# Minibinder design against a Bradymonadales HIRAN domain

This site asks a binder to cover a hydrophobic surface spread over a helix, strands and loops, while accommodating the positive charges and exposed backbone groups around it. The target is a HIRAN domain-containing protein from Bradymonadales, and the binder has 66 residues.

Target sequence: MHPSRTRQHRTSPPPPPSHALLIHTPVAGLRFHEFELAAFPLDLGQRLRVVREPENPYDTRATALYAGERRIGYLPRRLNKMPARLLDAGWPLIARIEHLSTGYSDRGPAHTRVSPHAYPREMKIIIALFIPLHAQGRS

Starting binder: NRRREAREEAMSQLESQLRRVPPDSRQYRQIAVFIDLIRENEFDWGELKGFVALMEAQAEEWLRSQ

Predicted complex (target, then binder):
């Protein structure tokens, strides 16, 4: 039996003492599949690196999310203006995994659908993005 | 009303802070981006006090480094 982890997702999200919440969002353009969890585990509360890609030919505001060295996806295009501008101005940003779902729920309106082959086996990862408010004391 | 007044006071404070740092400084860019984002309604107003205090600290850091 796998030892249970002591750190669980928070059901009542108080603001972090030294950070302000900017965005709570699914990860877009997810480049991480459910089968990869065995080799590259992702955990609730895990910190993700927030990395600008100003050279991205498809979105000059592209802002990637990394677990260690693995790029797992991006902030959604419709939400990435503020984060990209903050990062480009030199503000640090912190992302954490708030929800992790492995596989598609078939809880859509089943009474209205023929069962298609398209049950997606994709993950859904929701992150919270923060900006430090007073942890800047190191500067 | 009170939200508008708080926003106007925050903007006034930020613009004052911006005048205290050189336009080519990192602190200037960091303060200026918040001003722009506030004008564009990119922030939840509940977090605005924290952001204003953060910008004051950035301006003071620059002054201290002189």
């Amino acid at each position: 039996m796998h030892p249970s982890r002591t750190r669980q997702h928070r059901t009542s999200p108080p603001p972090p003492p030294s950070h302000a919440l900017l965005i709570h969002t699914p990860v877009a353009g997810l480049r991480f599949h459910e089968f990869e969890l065995a080799a590259f585990p992702l955990d609730l509360g895990q910190r993700l690196r927030v990395v600008r890609e100003p050279e991205n030919p498809y979105d000059t505001r592209a802002t990637a999310l990394y677990a260690g060295e693995r790029r797992i996806g991006y902030l959604p295009r419709r939400l990435n203006k503020m984060p990209a501008r903050l990062l480009d101005a030199g503000w640090p940003l912190i992302a954490r995994i708030e929800h992790l779902s492995t596989g598609y729920s078939d809880r859509g309106p089943a009474h209205t659908r023929v069962s298609p082959h398209a049950y997606p086996r994709e993950m859904k990862i929701i992150i919270a993005l923060f900006i430090p408010l007073h942890a800047q004391g190191r500067s | 009303n009170r939200r508008r007044e708080a926003r106007e006071e925050a903007m006034s404070q930020l613009e004052s802070q911006l005048r205290r740092v050189p336009p080519d400084s990192r602190q200037y860019r960091q303060i200026a981006v918040f001003i722009d984002l506030i004008r564009e309604n990119e922030f939840d107003w509940g977090e605005l006090k924290g952001f204003v205090a953060l910008m004051e600290a950035q301006a003071e850091e620059w002054l201290r480094s002189q």

Every structure, gain, loss and tie described here is computed rather than measured. Each round changes the working design, meaning the best binder so far.

## Round 1: R26F and E61D

Binder R26, in helix 2, grazes target A89 and G90, while E61, in helix 3, has no steady contact. Against the working design, the pair lowers predicted affinity. F26 rests on target G90 and D61 forms a salt bridge with R138, so these contacts do not explain the loss.

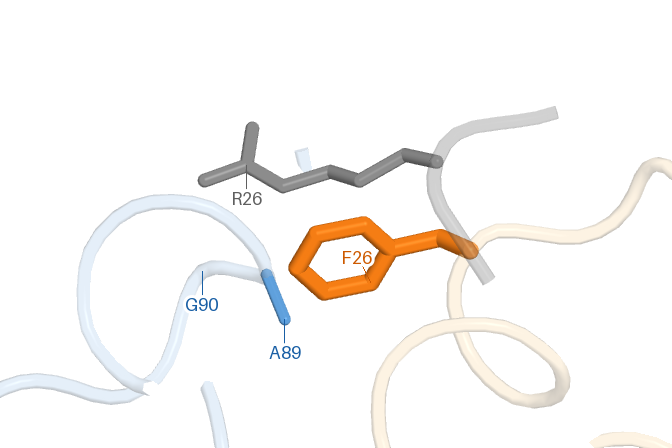
R26F beside target A89 and G90, with the old side chain gray, the new one orange and target residues blue. Dashes in these pictures mark polar contacts in a single prediction; some don't hold up in repeat predictions, and the text doesn't count them.

## Round 2: Q30L

Binder Q30, in helix 2, lies against target G90 and W91, hydrogen bonding to the G90 backbone and, through its own backbone, to W91. The predicted effect on binding is strongly unfavorable. L30 meets target W91 and I131 in a different pose, without either bond. Those bonds probably help position the helix.

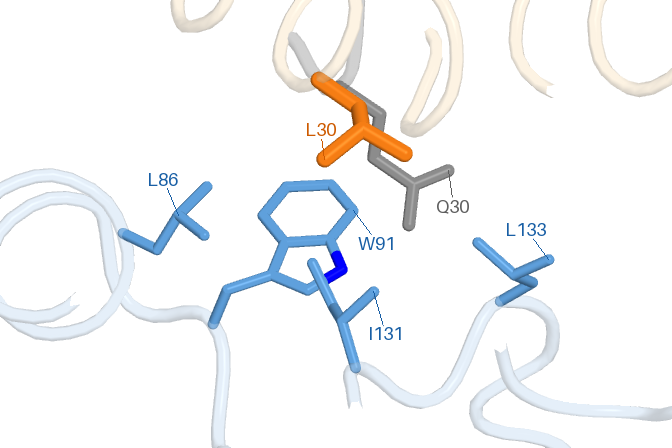
Q30L near target L86, W91, I131 and L133, with the old binder overlaid on the new pose.

## Round 3: L37A

Binder L37, in helix 2, covers M82, R85 and L86 on the target helix. The expected effect on affinity is severely detrimental. A37 reaches only M82, the pose shifts, and binder F34, F51 and L54 each lose a hydrophobic partner. With these neighbors, leucine's bulk seems to support the wider interface.

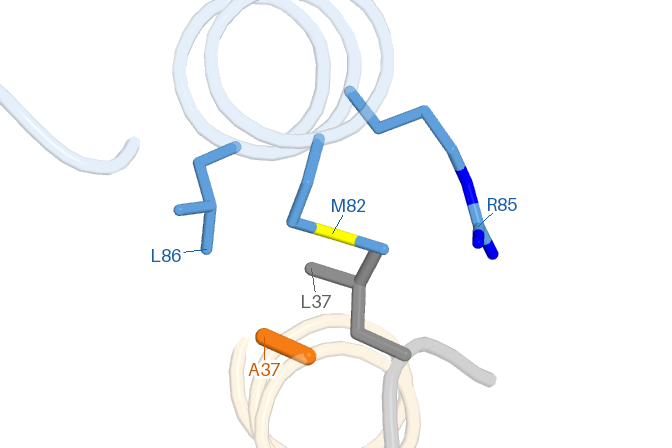
L37A with target M82, R85 and L86.

## Round 4: R29Y

Binder R29, in helix 2, only brushes target A89. Modelled binding moves downward. Y29 settles against A89, but the pose shifts and binder L54 leaves target W91. Contact at the edge may come at the center's expense.

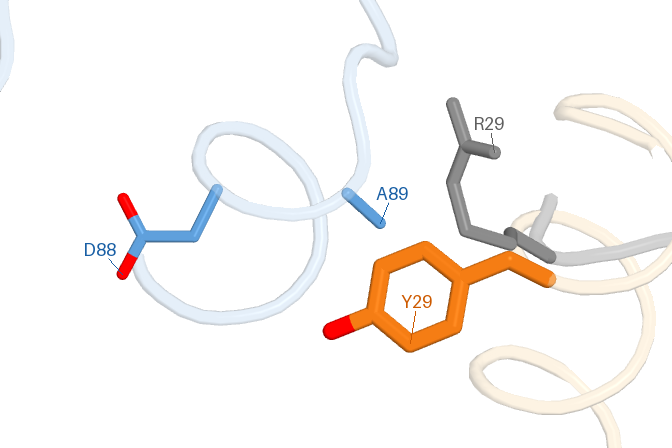
R29Y near target D88 and A89, with the old binder overlaid on the new pose.

## Round 5: E42Y

Binder E42, in the loop between helices 2 and 3, skims target K81 and M82. The variant is expected to surpass the working design in binding, and is carried forward. Y42 lies against target M82, although binder F51 loses target I131. An aromatic ring plausibly covers methionine better than a carboxylate does.

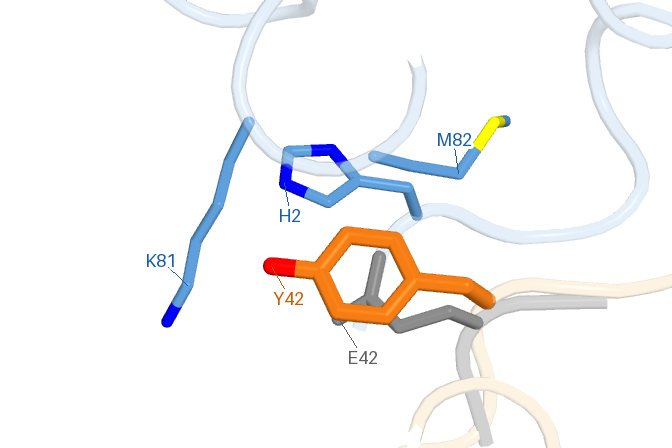
E42Y with target H2, K81 and M82, the old binder overlaid on the new pose.

## Round 6: L37R and G50V

Binder L37 covers target M82, R85 and L86, and G50, in helix 3, grazes target L133. Together the changes sharply lower predicted affinity. The variant has no reliable placement. Arginine may be repelled by target R85, or valine may crowd L133, but their effects cannot be separated.

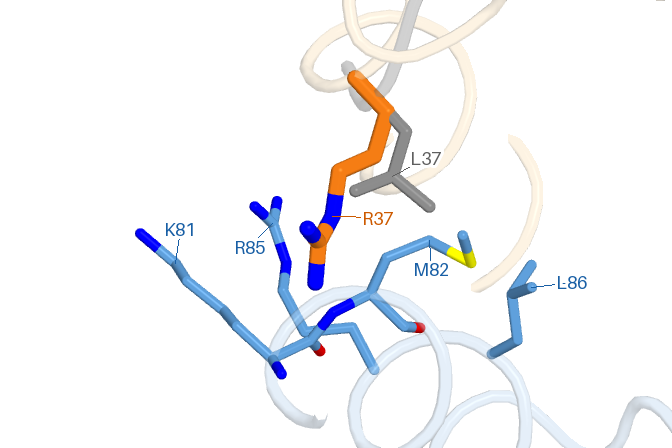
L37R near target K81, M82, R85 and L86, with the variant overlaid on the earlier pose.

## Round 7: L54Y

Binder L54, in helix 3, nestles against target W91, L133 and H134. The computed effect on binding is highly unfavorable. Y54 keeps W91 and L133 but loses H134, and binder Q58 leaves W91. The long, rigid ring probably fits this space less well than leucine.

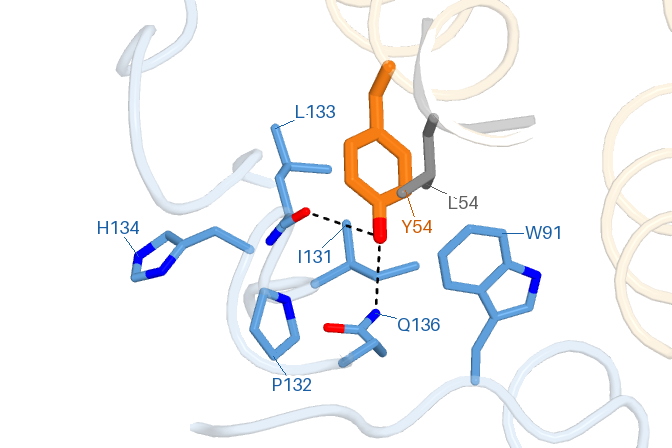
L54Y among target W91, I131, P132, L133, H134 and Q136.

## Round 8: F34G and L37A

In binder helix 2, F34 contacts target L86, W91 and I131, and L37 covers M82, R85 and L86. The expected effect on affinity is beneficial, and both changes join the working design.

G34 hardly reaches target W91, and A37 touches only M82. The pose shifts, bringing binder V33 to target L86, D36 against R85 and Y42 to L22. Binder E40 loses its salt bridge with target R85, and F43 leaves M82. Shrinking both side chains may let the binder reseat. L37A fared badly alone, before Y42 was present, so its effect appears to depend on context.

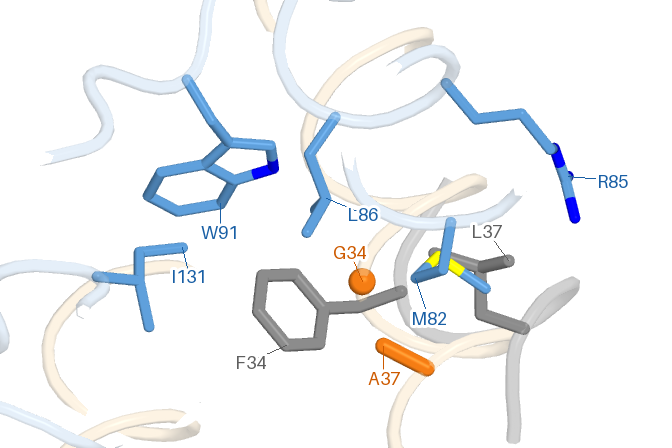
F34G and L37A with target M82, R85, L86, W91 and I131.

## Round 9: Q30D and F43Y

Binder Q30 contacts target A89, G90 and W91 with both hydrogen bonds intact, and loop residue F43 now sits against target A20, L22 and I131. Modelled binding moves steeply downward. No dependable pose emerges. Aspartate cannot replace glutamine's amide as a donor, and tyrosine may bury a hydroxyl, so either could be responsible.

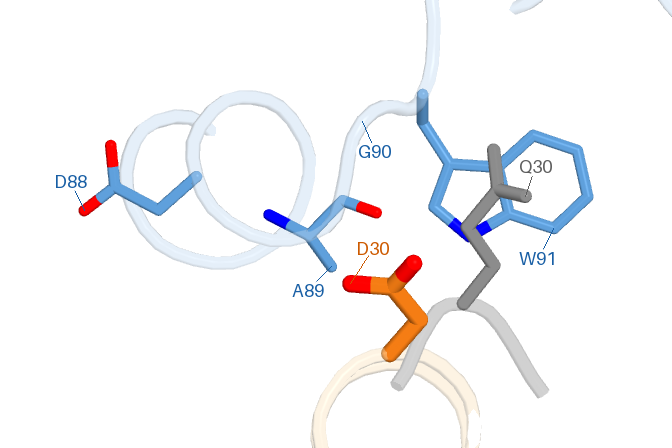
Q30D near target D88, A89, G90 and W91, with the variant overlaid on the earlier pose.

## Round 10: V33L

Binder V33, in helix 2, fits against target R85, L86 and A89. The variant is expected to fall far short of the working design in binding. L33 trades target A89 for M82, and binder Q30 loses both hydrogen bonds. The longer side chain likely displaces this part of the helix.

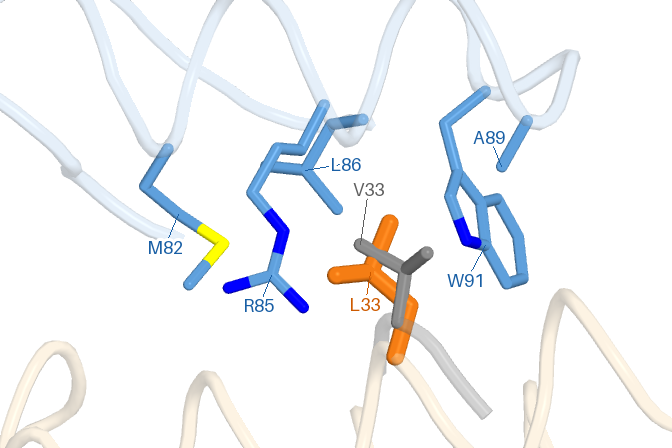
V33L with target M82, R85, L86, A89 and W91.

## Round 11: D36L

Binder D36, in helix 2, lies along target R85 and forms a salt bridge with it. The change greatly lowers predicted affinity. L36 touches target M82 in a shifted pose, and binder Q30 loses A89 and G90. The charge pair probably holds the helix in register.

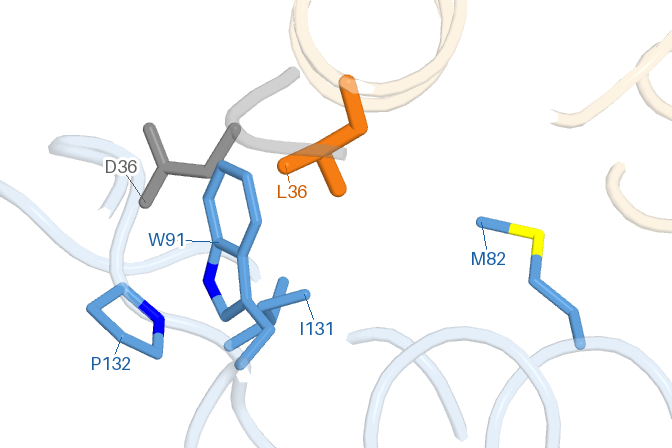
D36L with target M82, W91, I131 and P132, the old binder overlaid on the new pose.

## Round 12: F43N

Binder F43 covers A20, L22 and I131 on the target's strands. The predicted effect on binding is very unfavorable. N43 finds no lasting partner, the pose shifts, and binder E47 loses its hydrogen bond to the target L21 backbone. A small amide seems unable to cover this hydrophobic patch.

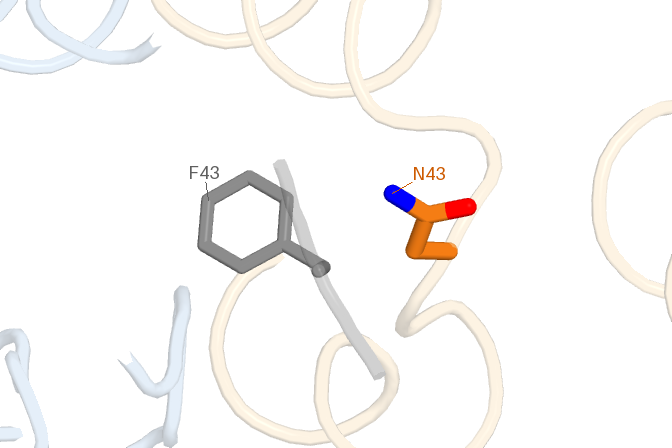
F43N, with the old binder overlaid on the new pose and no target residue close enough to draw.

## Round 13: Q30K and G34L

Binder Q30 spans target A89, G90 and W91, and G34 just reaches W91. Essentially no effect on affinity is expected, and the working design stands. K30 keeps the backbone hydrogen bond to target W91 but loses the one to G90. L34 meets W91, while binder F43 gains target L21 and F51 gains A20. The added packing may offset the lost bond.

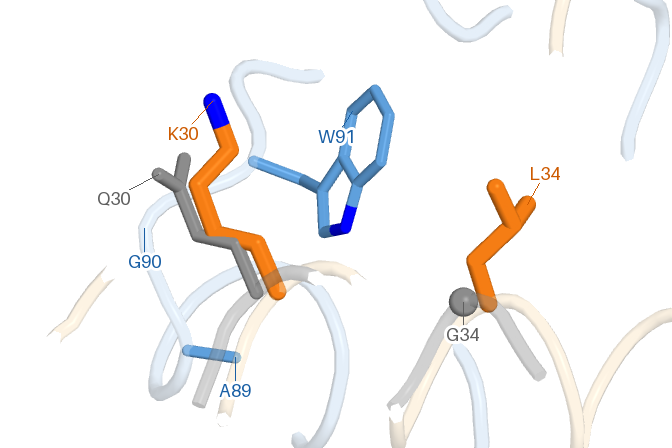
Q30K and G34L with target A89, G90 and W91.

## Round 14: M55L

Binder M55, in helix 3, leans on target W91. Modelled binding moves upward, and L55 is kept. It touches the same tryptophan, while binder Q30 loses some packing against target G90. The contacts do not explain the gain, though leucine has less flexibility to give up on binding.

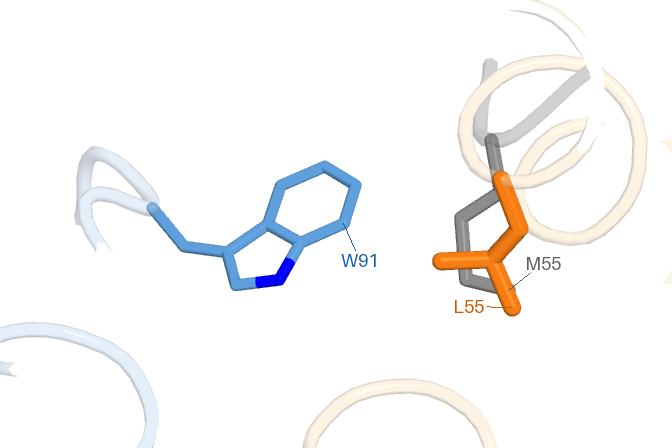
M55L against target W91.

## Round 15: E47D

Binder E47, in helix 3, touches target A20 and hydrogen bonds to the L21 backbone. The variant is expected to bind about as well as the working design, which retains E47. D47 preserves both interactions, suggesting that either carboxylate reaches the strand.

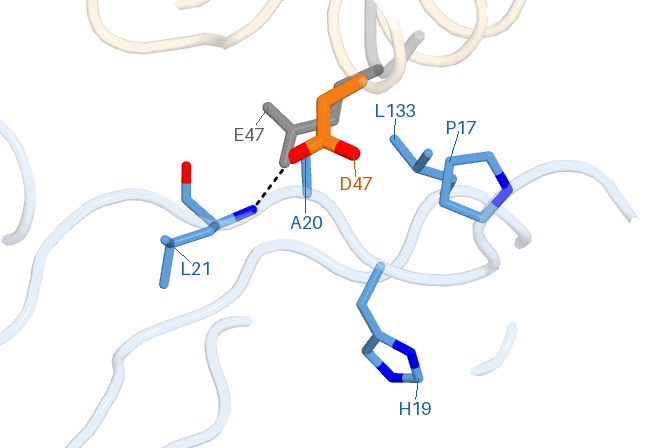
E47D with target P17, H19, A20, L21 and L133.

## Round 16: Y42P

Binder Y42 bridges target L22 and M82. The change lowers predicted affinity. P42 makes no stable contact, and binder F43 loses target I131, although E40 picks up M82. Proline probably lacks the reach and may distort the loop.

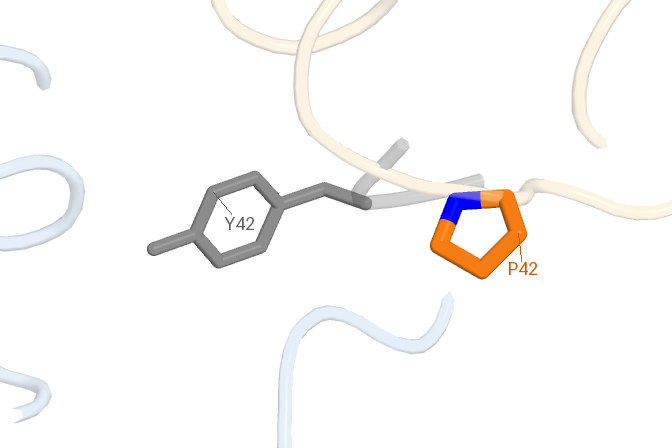
Y42P, with the old binder overlaid on the new pose and no target residue close enough to draw.

## The resulting design

The best design comes from round 14 and carries F34G, L37A, E42Y and M55L. It is predicted to bind far better than the starting binder, with a confidently modelled interface.

Final binder: NRRREAREEAMSQLESQLRRVPPDSRQYRQIAVGIDAIRENYFDWGELKGFVALLEAQAEEWLRSQ

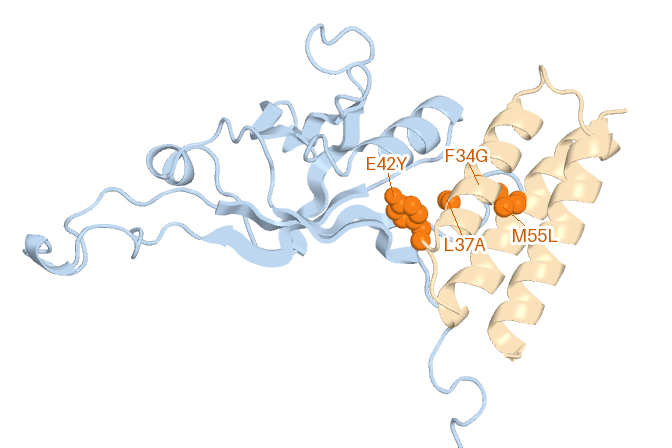
The final complex, with the target pale blue, the binder pale orange and side chains that differ from the start as orange spheres.

## What this target wants

The predictions favor hydrophobic coverage of target W91 and L133. Binder F51 and L54 contact both, and L55 adds to the packing on W91. Leucine is preferred to tyrosine at 54 and to methionine at 55. In the binder loop, they favor aromatic rings, with Y42 across target L22 and M82, and F43 over A20, L22 and I131.

Along the target helix, they favor a compact valine at binder position 33 and an aspartate at 36 to pair with target R85. Small residues at 34 and 37 are favored as a pair, with Y42 present, although leucine at 34 is tolerated alongside K30. Binder Q30 supplies hydrogen bonds to target G90 and W91, and either acidic residue at 47 can engage the target L21 backbone.

The predictions argue against leucine at binder positions 30, 33 or 36, tyrosine at 29, and removing either loop ring. Added contacts alone are a poor guide, since several come with weaker predicted binding. Binder R64 remains close to the like-charged target R138, a possible repulsion that no round tests.